How a nanobody meets the helical face of RuvC

The surface in question is mostly helical: a patch of greasy and small polar side chains, with a glycine-containing loop at one edge and exposed backbone within reach. It belongs to bacterial RuvC, the crossover junction endodeoxyribonuclease, which cuts the four-way DNA junctions formed during recombination. The binder is a nanobody, a single antibody domain that reaches its target mainly through three loops, CDR1, CDR2 and CDR3. Every structure and every binding effect described here is a modelled estimate, and none has been tested at the bench. Both chains are numbered sequentially, not by an antibody scheme.

Target, RuvC: MRVLGIDPGTLRTGYGLVEGSRDLVRPLDYGSIATSPRDQLSLRLQKIYDAVRELIAIHRPDWVALETPFLSRNFQSALKLGQSKGVALLAAVHGGIPIAEYTPAQVKSAVTGYGSADKAQIQEMVKRILGLAETPQPADVADALAIALCHIYCHLSREQMGLRP
Starting nanobody: QVQLVESGGGLVQPGGSLRLSCAASGSFANFPGTGWYRQAPGEQRESVASMNLLGYTLYADSVKGRFTISRDNAKNTVALQMNSLKPEDTAVYYCHAERFGGTSMIEYWGQGTQVTVSS

Here is the predicted structure of the unmutated complex.
Amino acid sequence: MRVLGIDPGTLRTGYGLVEGSRDLVRPLDYGSIATSPRDQLSLRLQKIYDAVRELIAIHRPDWVALETPFLSRNFQSALKLGQSKGVALLAAVHGGIPIAEYTPAQVKSAVTGYGSADKAQIQEMVKRILGLAETPQPADVADALAIALCHIYCHLSREQMGLRP
Amino acid sequence: QVQLVESGGGLVQPGGSLRLSCAASGSFANFPGTGWYRQAPGEQRESVASMNLLGYTLYADSVKGRFTISRDNAKNTVALQMNSLKPEDTAVYYCHAERFGGTSMIEYWGQGTQVTVSS
Repeated sequence: MRVLGIDPGTLRTGYGLVEGSRDLVRPLDYGSIATSPRDQLSLRLQKIYDAVRELIAIHRPDWVALETPFLSRNFQSALKLGQSKGVALLAAVHGGIPIAEYTPAQVKSAVTGYGSADKAQIQEMVKRILGLAETPQPADVADALAIALCHIYCHLSREQMGLRP
Repeated sequence: QVQLVESGGGLVQPGGSLRLSCAASGSFANFPGTGWYRQAPGEQRESVASMNLLGYTLYADSVKGRFTISRDNAKNTVALQMNSLKPEDTAVYYCHAERFGGTSMIEYWGQGTQVTVSS
């Protein structure tokens, strides 16, 4: 199963492509979609959309996985996160790829066994699970890989329990 | 419903070892998270060791190299081997498990077992 994990952001969007099963996982591709803060938000969102469409065309994932938005006291940050996530969702829909969403606690628990893990713990475990030589940078990349890993584990658990997608 | 029961706590001298065990009334096999927490008097509960679904482990820095978490799915048990114990390891130790409940996390806690490291 091949999963494209997306960690949305208008300035930086992390992506991580992971292939495997519960027993063996490997990274296929990962990185960051960067936009210029000098560009209008609409152009930054277009760049994110186009990049995700290209990743889907190149890698042909079976799933796109994302985190659910937090309720944040910083309204402007939450709004921008929602906009970048919406564009990534639209790119997946146009690519004909099914979408799964997870809470931050679900992602953390799946990767570390500990739903309140911090960013450094997530980064360490992503590196170990995927056999990476170095911690992926920036942190958005490690988060995107973690989201993809979470979906692999949770999708396989649902099938073992007889639950349908 | 999963119920967790800890055992193996007690009094031990510095440098000694203890093995904690946690028995579950249901299967751990599909739990994304299992682990151990501890709480010293007047302190917040902290994660000591955790294990994900694939058996990858995460340890608190203060216990790395001294503590080992393990899981036996056939017996529905999680264990914590504690070596080279120090007075600062004195705490109540809790077994913990997490599972997905639809879109939320469901947590299970044991009642705790006391570990005391003293001369």

In the starting model, CDR2 lies along target residues V111, T112, M125, I129 and Y153. CDR3 reaches Q106, S109 and C154, and framework residues Y37 and S47 rest against Y114 in the loop. The starting nanobody is the first current lead, and each mutant is judged against the lead of its moment.

What happens when two CDR2 leucines change in opposite directions, L53->F growing into a ring and L58->A shrinking to a stub? The mutant outperforms the lead in silico, so both swaps are carried forward. L53 touched only target Y153; F53 reaches A110 as well, perhaps because the ring is larger. L58 lay against T112, Q121 and M125, and A58 keeps only M125. The pair was tested together, so neither swap can claim the gain.

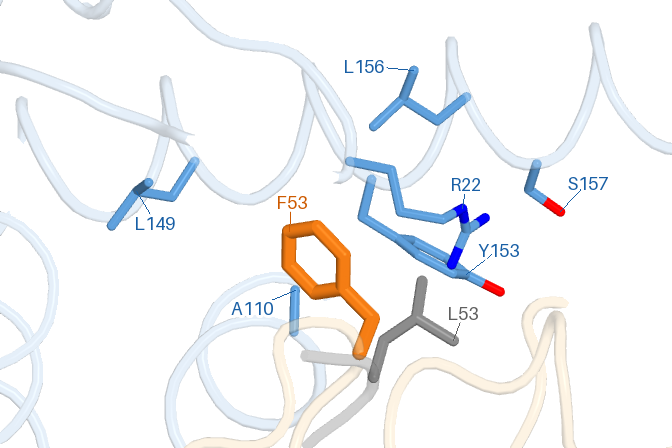
Close-up of L53->F, old side chain gray, new one orange and target residues blue, among them A110, L149 and Y153. In every panel, a dashed line is a polar contact in that particular model; only those that persist from model to model count as bonds in the text.

Can CDR1 take a large ring at A29->Y while CDR2 trades a small polar residue for a greasy one at S50->L? This mutant is predicted to bind worse, and the lead stays. Y29 does find target Q160, where A29 had no steady partner. But S50 had a side-chain hydrogen bond to the backbone of T112 and a contact with G113, and L50 has only Y114. Leucine's side chain cannot hydrogen-bond, which may be part of the cost.

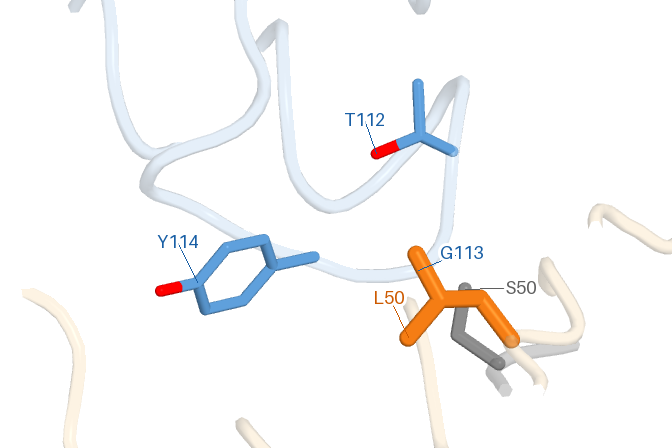
Close-up of S50->L with target residues T112, G113 and Y114.

Is there room in CDR1 for charge, with G33->R and T34->D side by side? The predicted effect is strongly negative, and neither swap is kept. G33 grazed S109 and G113, and T34 grazed G113. With the mutant, the model no longer settles on a trustworthy placement, so there are no new contacts to compare. Bulk and charge at a close approach are a plausible cause.

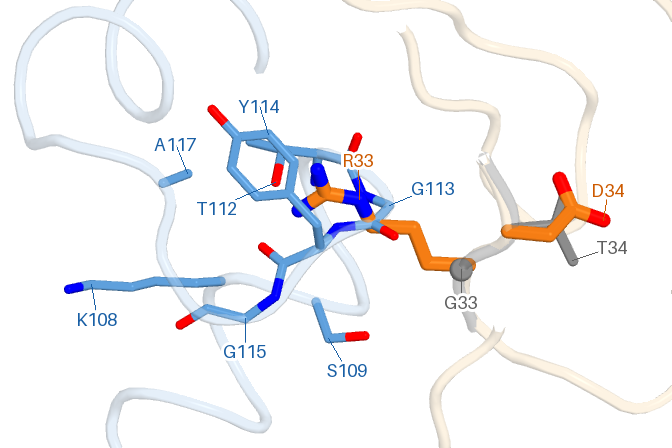
G33->R and T34->D, the mutant laid onto the earlier design's pose, near target S109, G113 and Y114.

Suppose the CDR1 swaps are greasy instead, P32->I and T34->V: does the loop settle better? In silico the mutant underperforms, and the lead is unchanged. The contacts do not explain it well. I32 keeps P32's neighbors S109 and Y153, adds A110, and gains a backbone hydrogen bond to Y153. V34 still only grazes G113, while M105 in CDR3 loses S109.

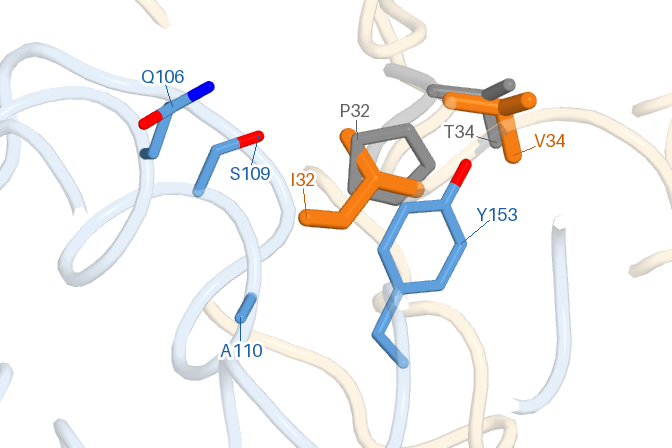
Close-up of P32->I and T34->V with target residues S109, A110 and Y153.

What do two polar CDR2 residues contribute, if S50->L and N52->G remove them together? The mutant is predicted to bind far worse and is dropped. In the lead, the side chains of S50 and N52 hydrogen-bond to the target backbone at T112 and V111. Neither leucine nor glycine has a side chain that can do this, a likely reason that the model finds no dependable placement.

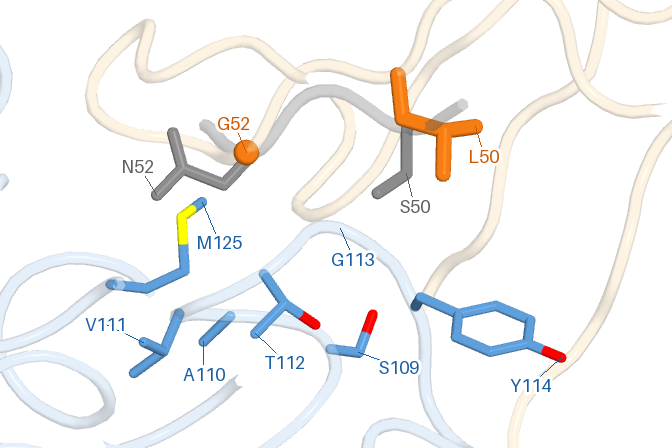
Close-up of N52->G and S50->L with target residues V111, T112 and G113.

How does CDR3 respond when F100->V trims one greasy residue and M105->F turns another into a ring? The predicted effect is negative, and large; the lead holds. F100 touched Y102, Q106, C150, Y153 and C154, whereas V100 keeps Y153 and C154 and adds R158. F105 swaps M105's contact with A105 for one with C154. E98 also loses Y114. The smaller V100 may fill the site less well, but the pairing leaves the blame open.

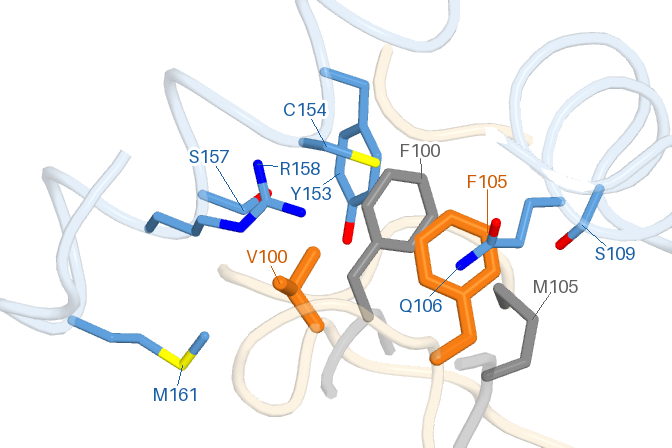
F100->V and M105->F, the old binder laid onto the new pose, near target Q106, Y153 and C154.

Would a hydroxyl be tolerated on that CDR3 ring, F100->Y, with an acid placed in CDR2 by Y59->D? The mutant is predicted to bind about as well as the current lead, which therefore stays. Y100 keeps Q106, Y153 and C154, loses Y102 and C150, and gains a side-chain hydrogen bond to the backbone of Q106. Residue 59 only grazes Q121 before and after. The ring's survival fits the small change.

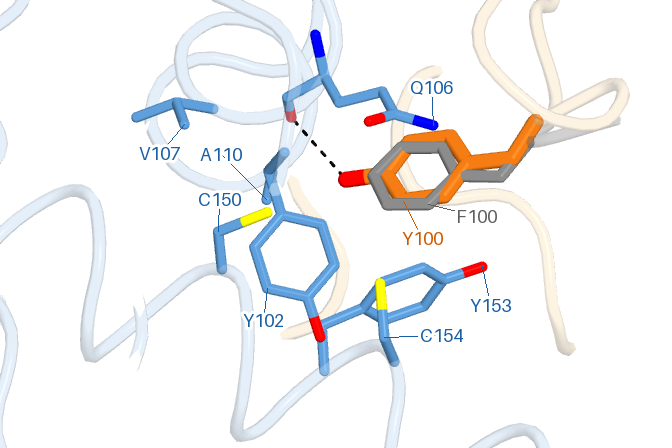
Close-up of F100->Y with target residues Q106, Y153 and C154.

Can N52->V in CDR2 and E98->S in CDR3 replace their polar parents? The mutant badly underperforms in silico and goes no further. N52 hydrogen-bonds to the backbone of V111; E98 hydrogen-bonds to S109 and to the backbone of G115. Valine's side chain can make no such bond, and serine is shorter than glutamate, which may be why the model loses its confident placement.

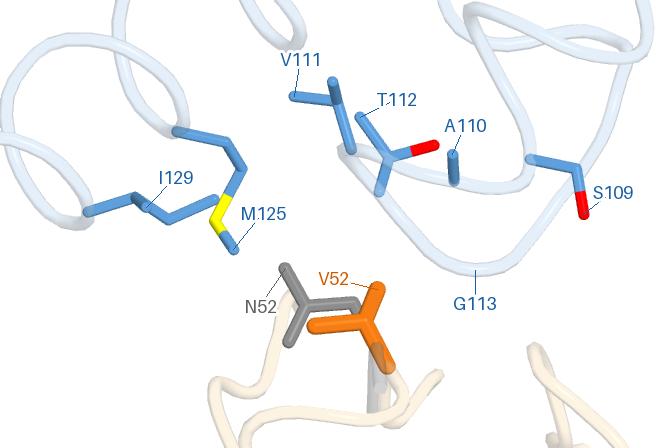
Close-up of N52->V with target residues A110, V111 and T112.

What if both loops lose greasy bulk, through F53->V in CDR2 and M105->N in CDR3? A much weaker binder is predicted, and the lead remains. V53 keeps Y153 but drops A110. N105 gains a side-chain hydrogen bond to the backbone of A105 but gives up Q106 and S109. N30 also loses its backbone hydrogen bond to Y153. Lost greasy surface is a fair suspicion, though not for either swap alone.

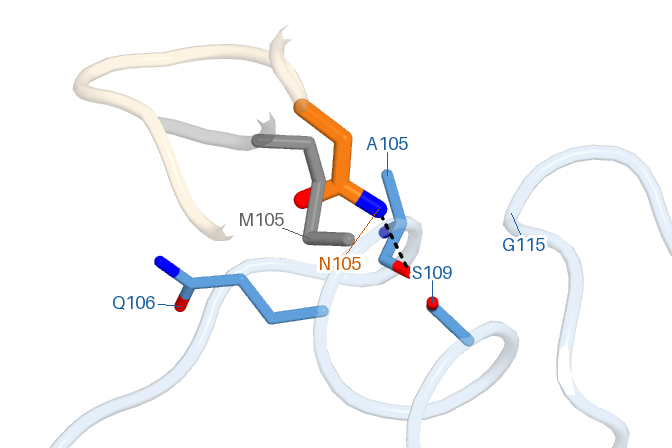
Close-up of M105->N with target residues A105, Q106 and S109.

Now pair two swaps already seen in other company, P32->I in CDR1 and M105->F in CDR3: what does the model say? The predicted effect is positive, and this mutant becomes the current lead with both swaps in place. I32 again adds A110 and a backbone hydrogen bond to Y153. F105 exchanges A105 for C154, while F100 gains S157. E98 gives up Y114 and the backbone of G115. More greasy contact along the helices may outweigh that loss, but the two swaps are not separated.

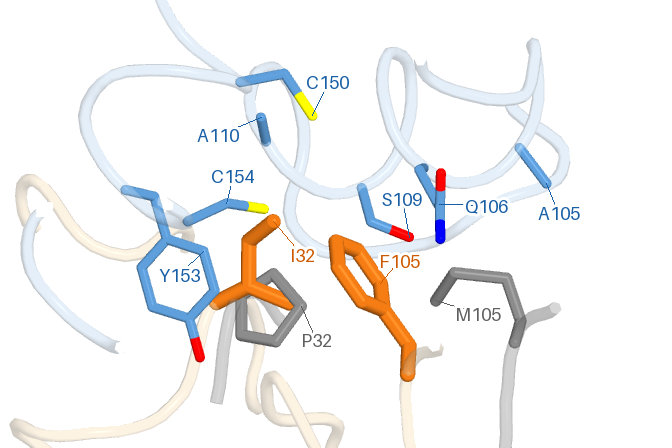
Close-up of P32->I and M105->F with target residues S109, A110, Y153 and C154.

Does the edge of the site accept Y56->H in CDR2 together with T103->Y in CDR3? The mutant is predicted to bind far worse, so the lead is untouched. Y56 lay on R128 and I129, and H56 keeps only I129. Y103 grazes L163 and R164 where T103 grazed Q106, and A58 loses M125. Histidine's smaller ring may cover less, but the contact changes look modest for so large a drop.

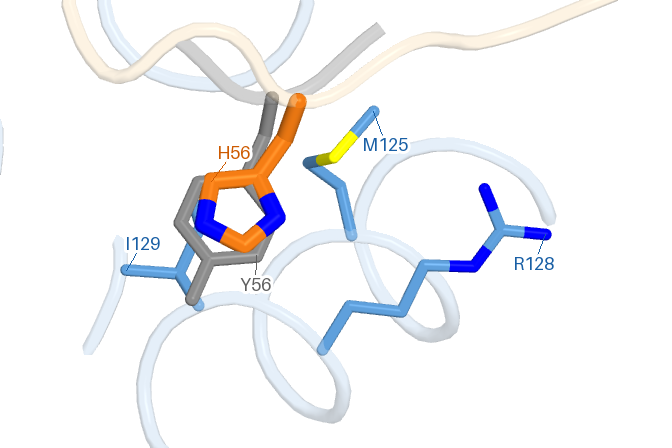
Close-up of Y56->H with target residues M125, R128 and I129.

Might a positive charge in CDR2, L54->K, help beside D23, with A29->Y added in CDR1? The predicted effect is heavily negative, and both swaps are left behind. L54 packs on D23 and V25, and A29 has a backbone hydrogen bond to R22. The mutant gets no reliable placement. Lysine's charge sits poorly against greasy V25, and R22 is positive too, so repulsion is possible.

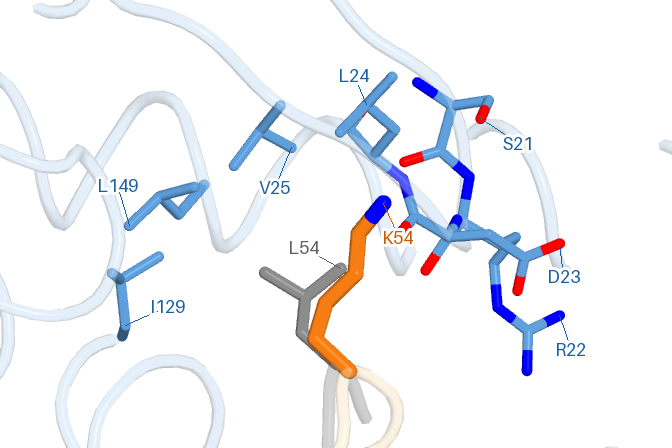
L54->K, the mutant laid onto the earlier design's pose, near target R22, D23 and V25.

Is a gentler change at residue 50 acceptable, S50->T, when CDR1 also takes G33->Y? This mutant underperforms by a wide margin in silico, and the lead stands. Threonine keeps the hydroxyl that S50 uses on the backbone of T112, but it is bulkier, and Y33 puts a large ring where glycine only grazed G113. The pose is again unreliable; crowding is a reasonable guess, without saying at which position.

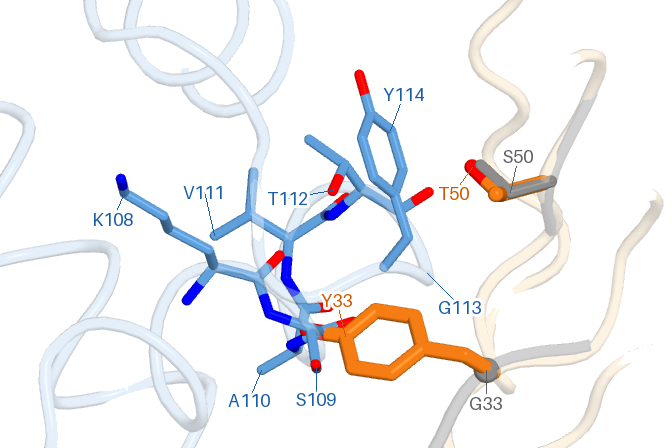
S50->T and G33->Y, the mutant laid onto the earlier design's pose, near target T112, G113 and Y114.

Could CDR2 use a larger ring at L54->Y, with Y59->H nearby? The mutant is predicted to bind far worse, and nothing is carried over. Y54 itself looks busy: it keeps V25, adds I129 and L149, and hydrogen-bonds to the backbone of L149. Its neighbors pay, as N52 loses its bond to the backbone of A110, F53 loses A110 and A58 loses M125. The bulk may disturb the rest of the loop.

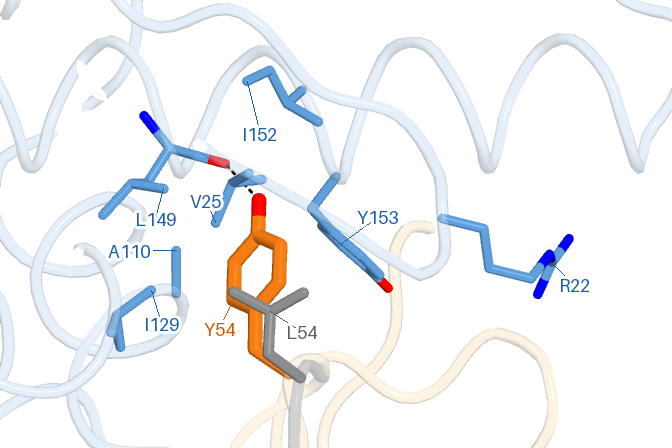
Close-up of L54->Y with target residues V25, I129 and L149.

What if CDR1 gets the ring, I32->F, while CDR3 gives one up, F100->V? The predicted effect is sharply negative, and the lead stays. F32 loses Y153, both the packing and the backbone hydrogen bond. V100 keeps C154 and R158 but loses Y153, S157 and M161. Valine's smaller size fits that shrinkage, though F32 may share the fault.

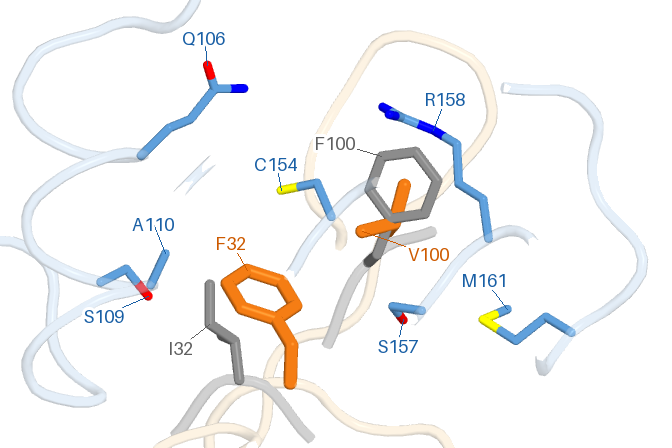
Close-up of F100->V and I32->F with target residues S109, A110, C154 and M161.

How does the model rate a slimmer CDR1 residue, I32->V, joined to a hydroxyl on the CDR2 ring, F53->Y? The mutant outperforms the current lead in silico and takes its place, with both swaps kept. V32 preserves every contact of I32: S109, A110, Y153 and the backbone hydrogen bond. Y53 still packs on A110 and Y153 and adds a side-chain hydrogen bond to the backbone of L149. That new bond is the likeliest source of the gain, though not a proven one.

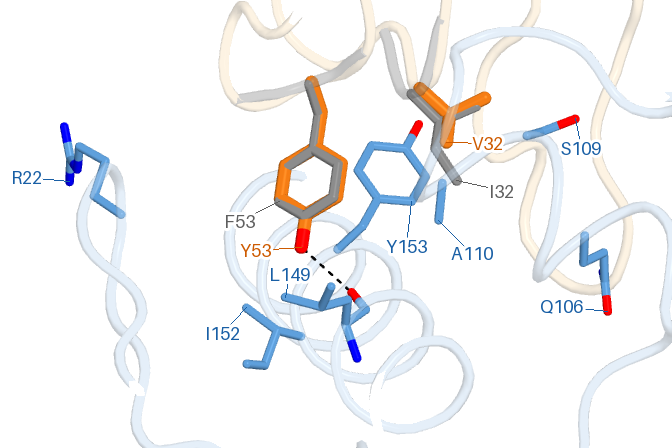
Close-up of I32->V and F53->Y with target residues A110, L149 and Y153.

Are the rings at these two positions dispensable, if Y53->L and F100->V remove both? Far weaker binding is predicted, and the lead is retained. L53 keeps Y153 but loses A110 and the bond to L149. V100 is left with C154 and R158, and V32 loses S109 and its backbone bond to Y153. Smaller side chains probably cover less of the helices, but the loss cannot be divided between them.

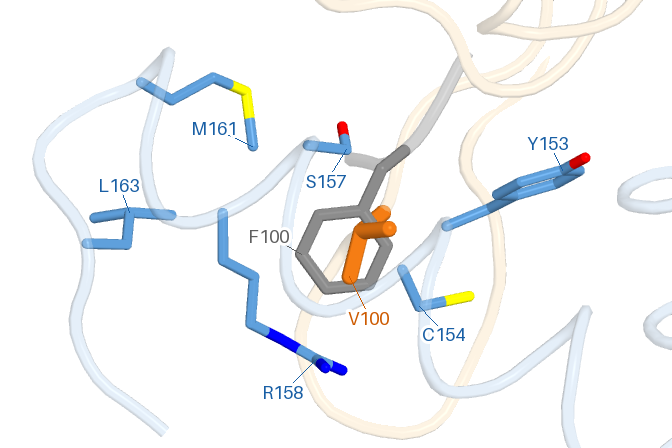
Close-up of F100->V with target residues Y153, C154, S157 and M161.

The overall best is therefore the lead that carries V32, Y53, A58 and F105, predicted to bind far better than the starting nanobody.

Final nanobody: QVQLVESGGGLVQPGGSLRLSCAASGSFANFVGTGWYRQAPGEQRESVASMNYLGYTAYADSVKGRFTISRDNAKNTVALQMNSLKPEDTAVYYCHAERFGGTSFIEYWGQGTQVTVSS

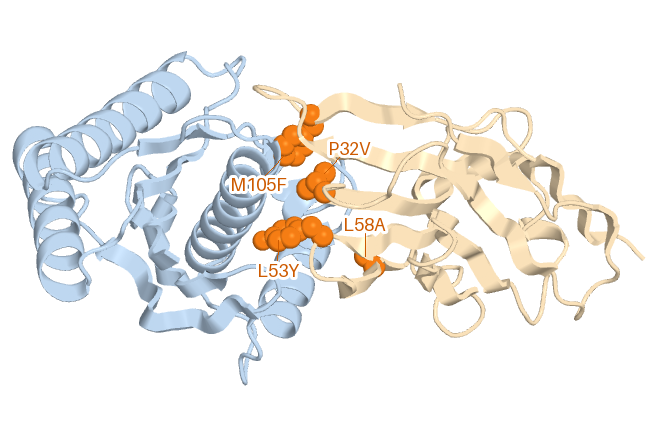
The whole final complex, target pale blue and binder pale orange, with the side chains that differ from the start as orange spheres.

What, then, does this target want from a binder? Along the helices, the predictions favor greasy and aromatic side chains. Position 53 does best with a ring, ideally tyrosine, over A110 and Y153. Position 100 favors phenylalanine, with tyrosine about as good; valine appears in three mutants, all far worse, though always with a partner swap. Position 105 favors phenylalanine near Q106, S109 and C154, and position 32 a compact greasy residue such as valine or isoleucine.

Where the target offers its backbone, the predictions favor small polar side chains: serine at 50 for T112, and asparagine at 52 for A110 and V111. Every replacement tried at either position came out worse, again always in pairs. Glutamate at 98, bonded to S109, also looks worth keeping, on the evidence of one paired mutant.

The predictions advise against bulk at G33, against lysine or tyrosine at L54, and, more tentatively, against histidine at Y56. And since a gained contact did not always bring a better prediction, a new side chain is best judged by what its neighbors keep as well as by what it touches.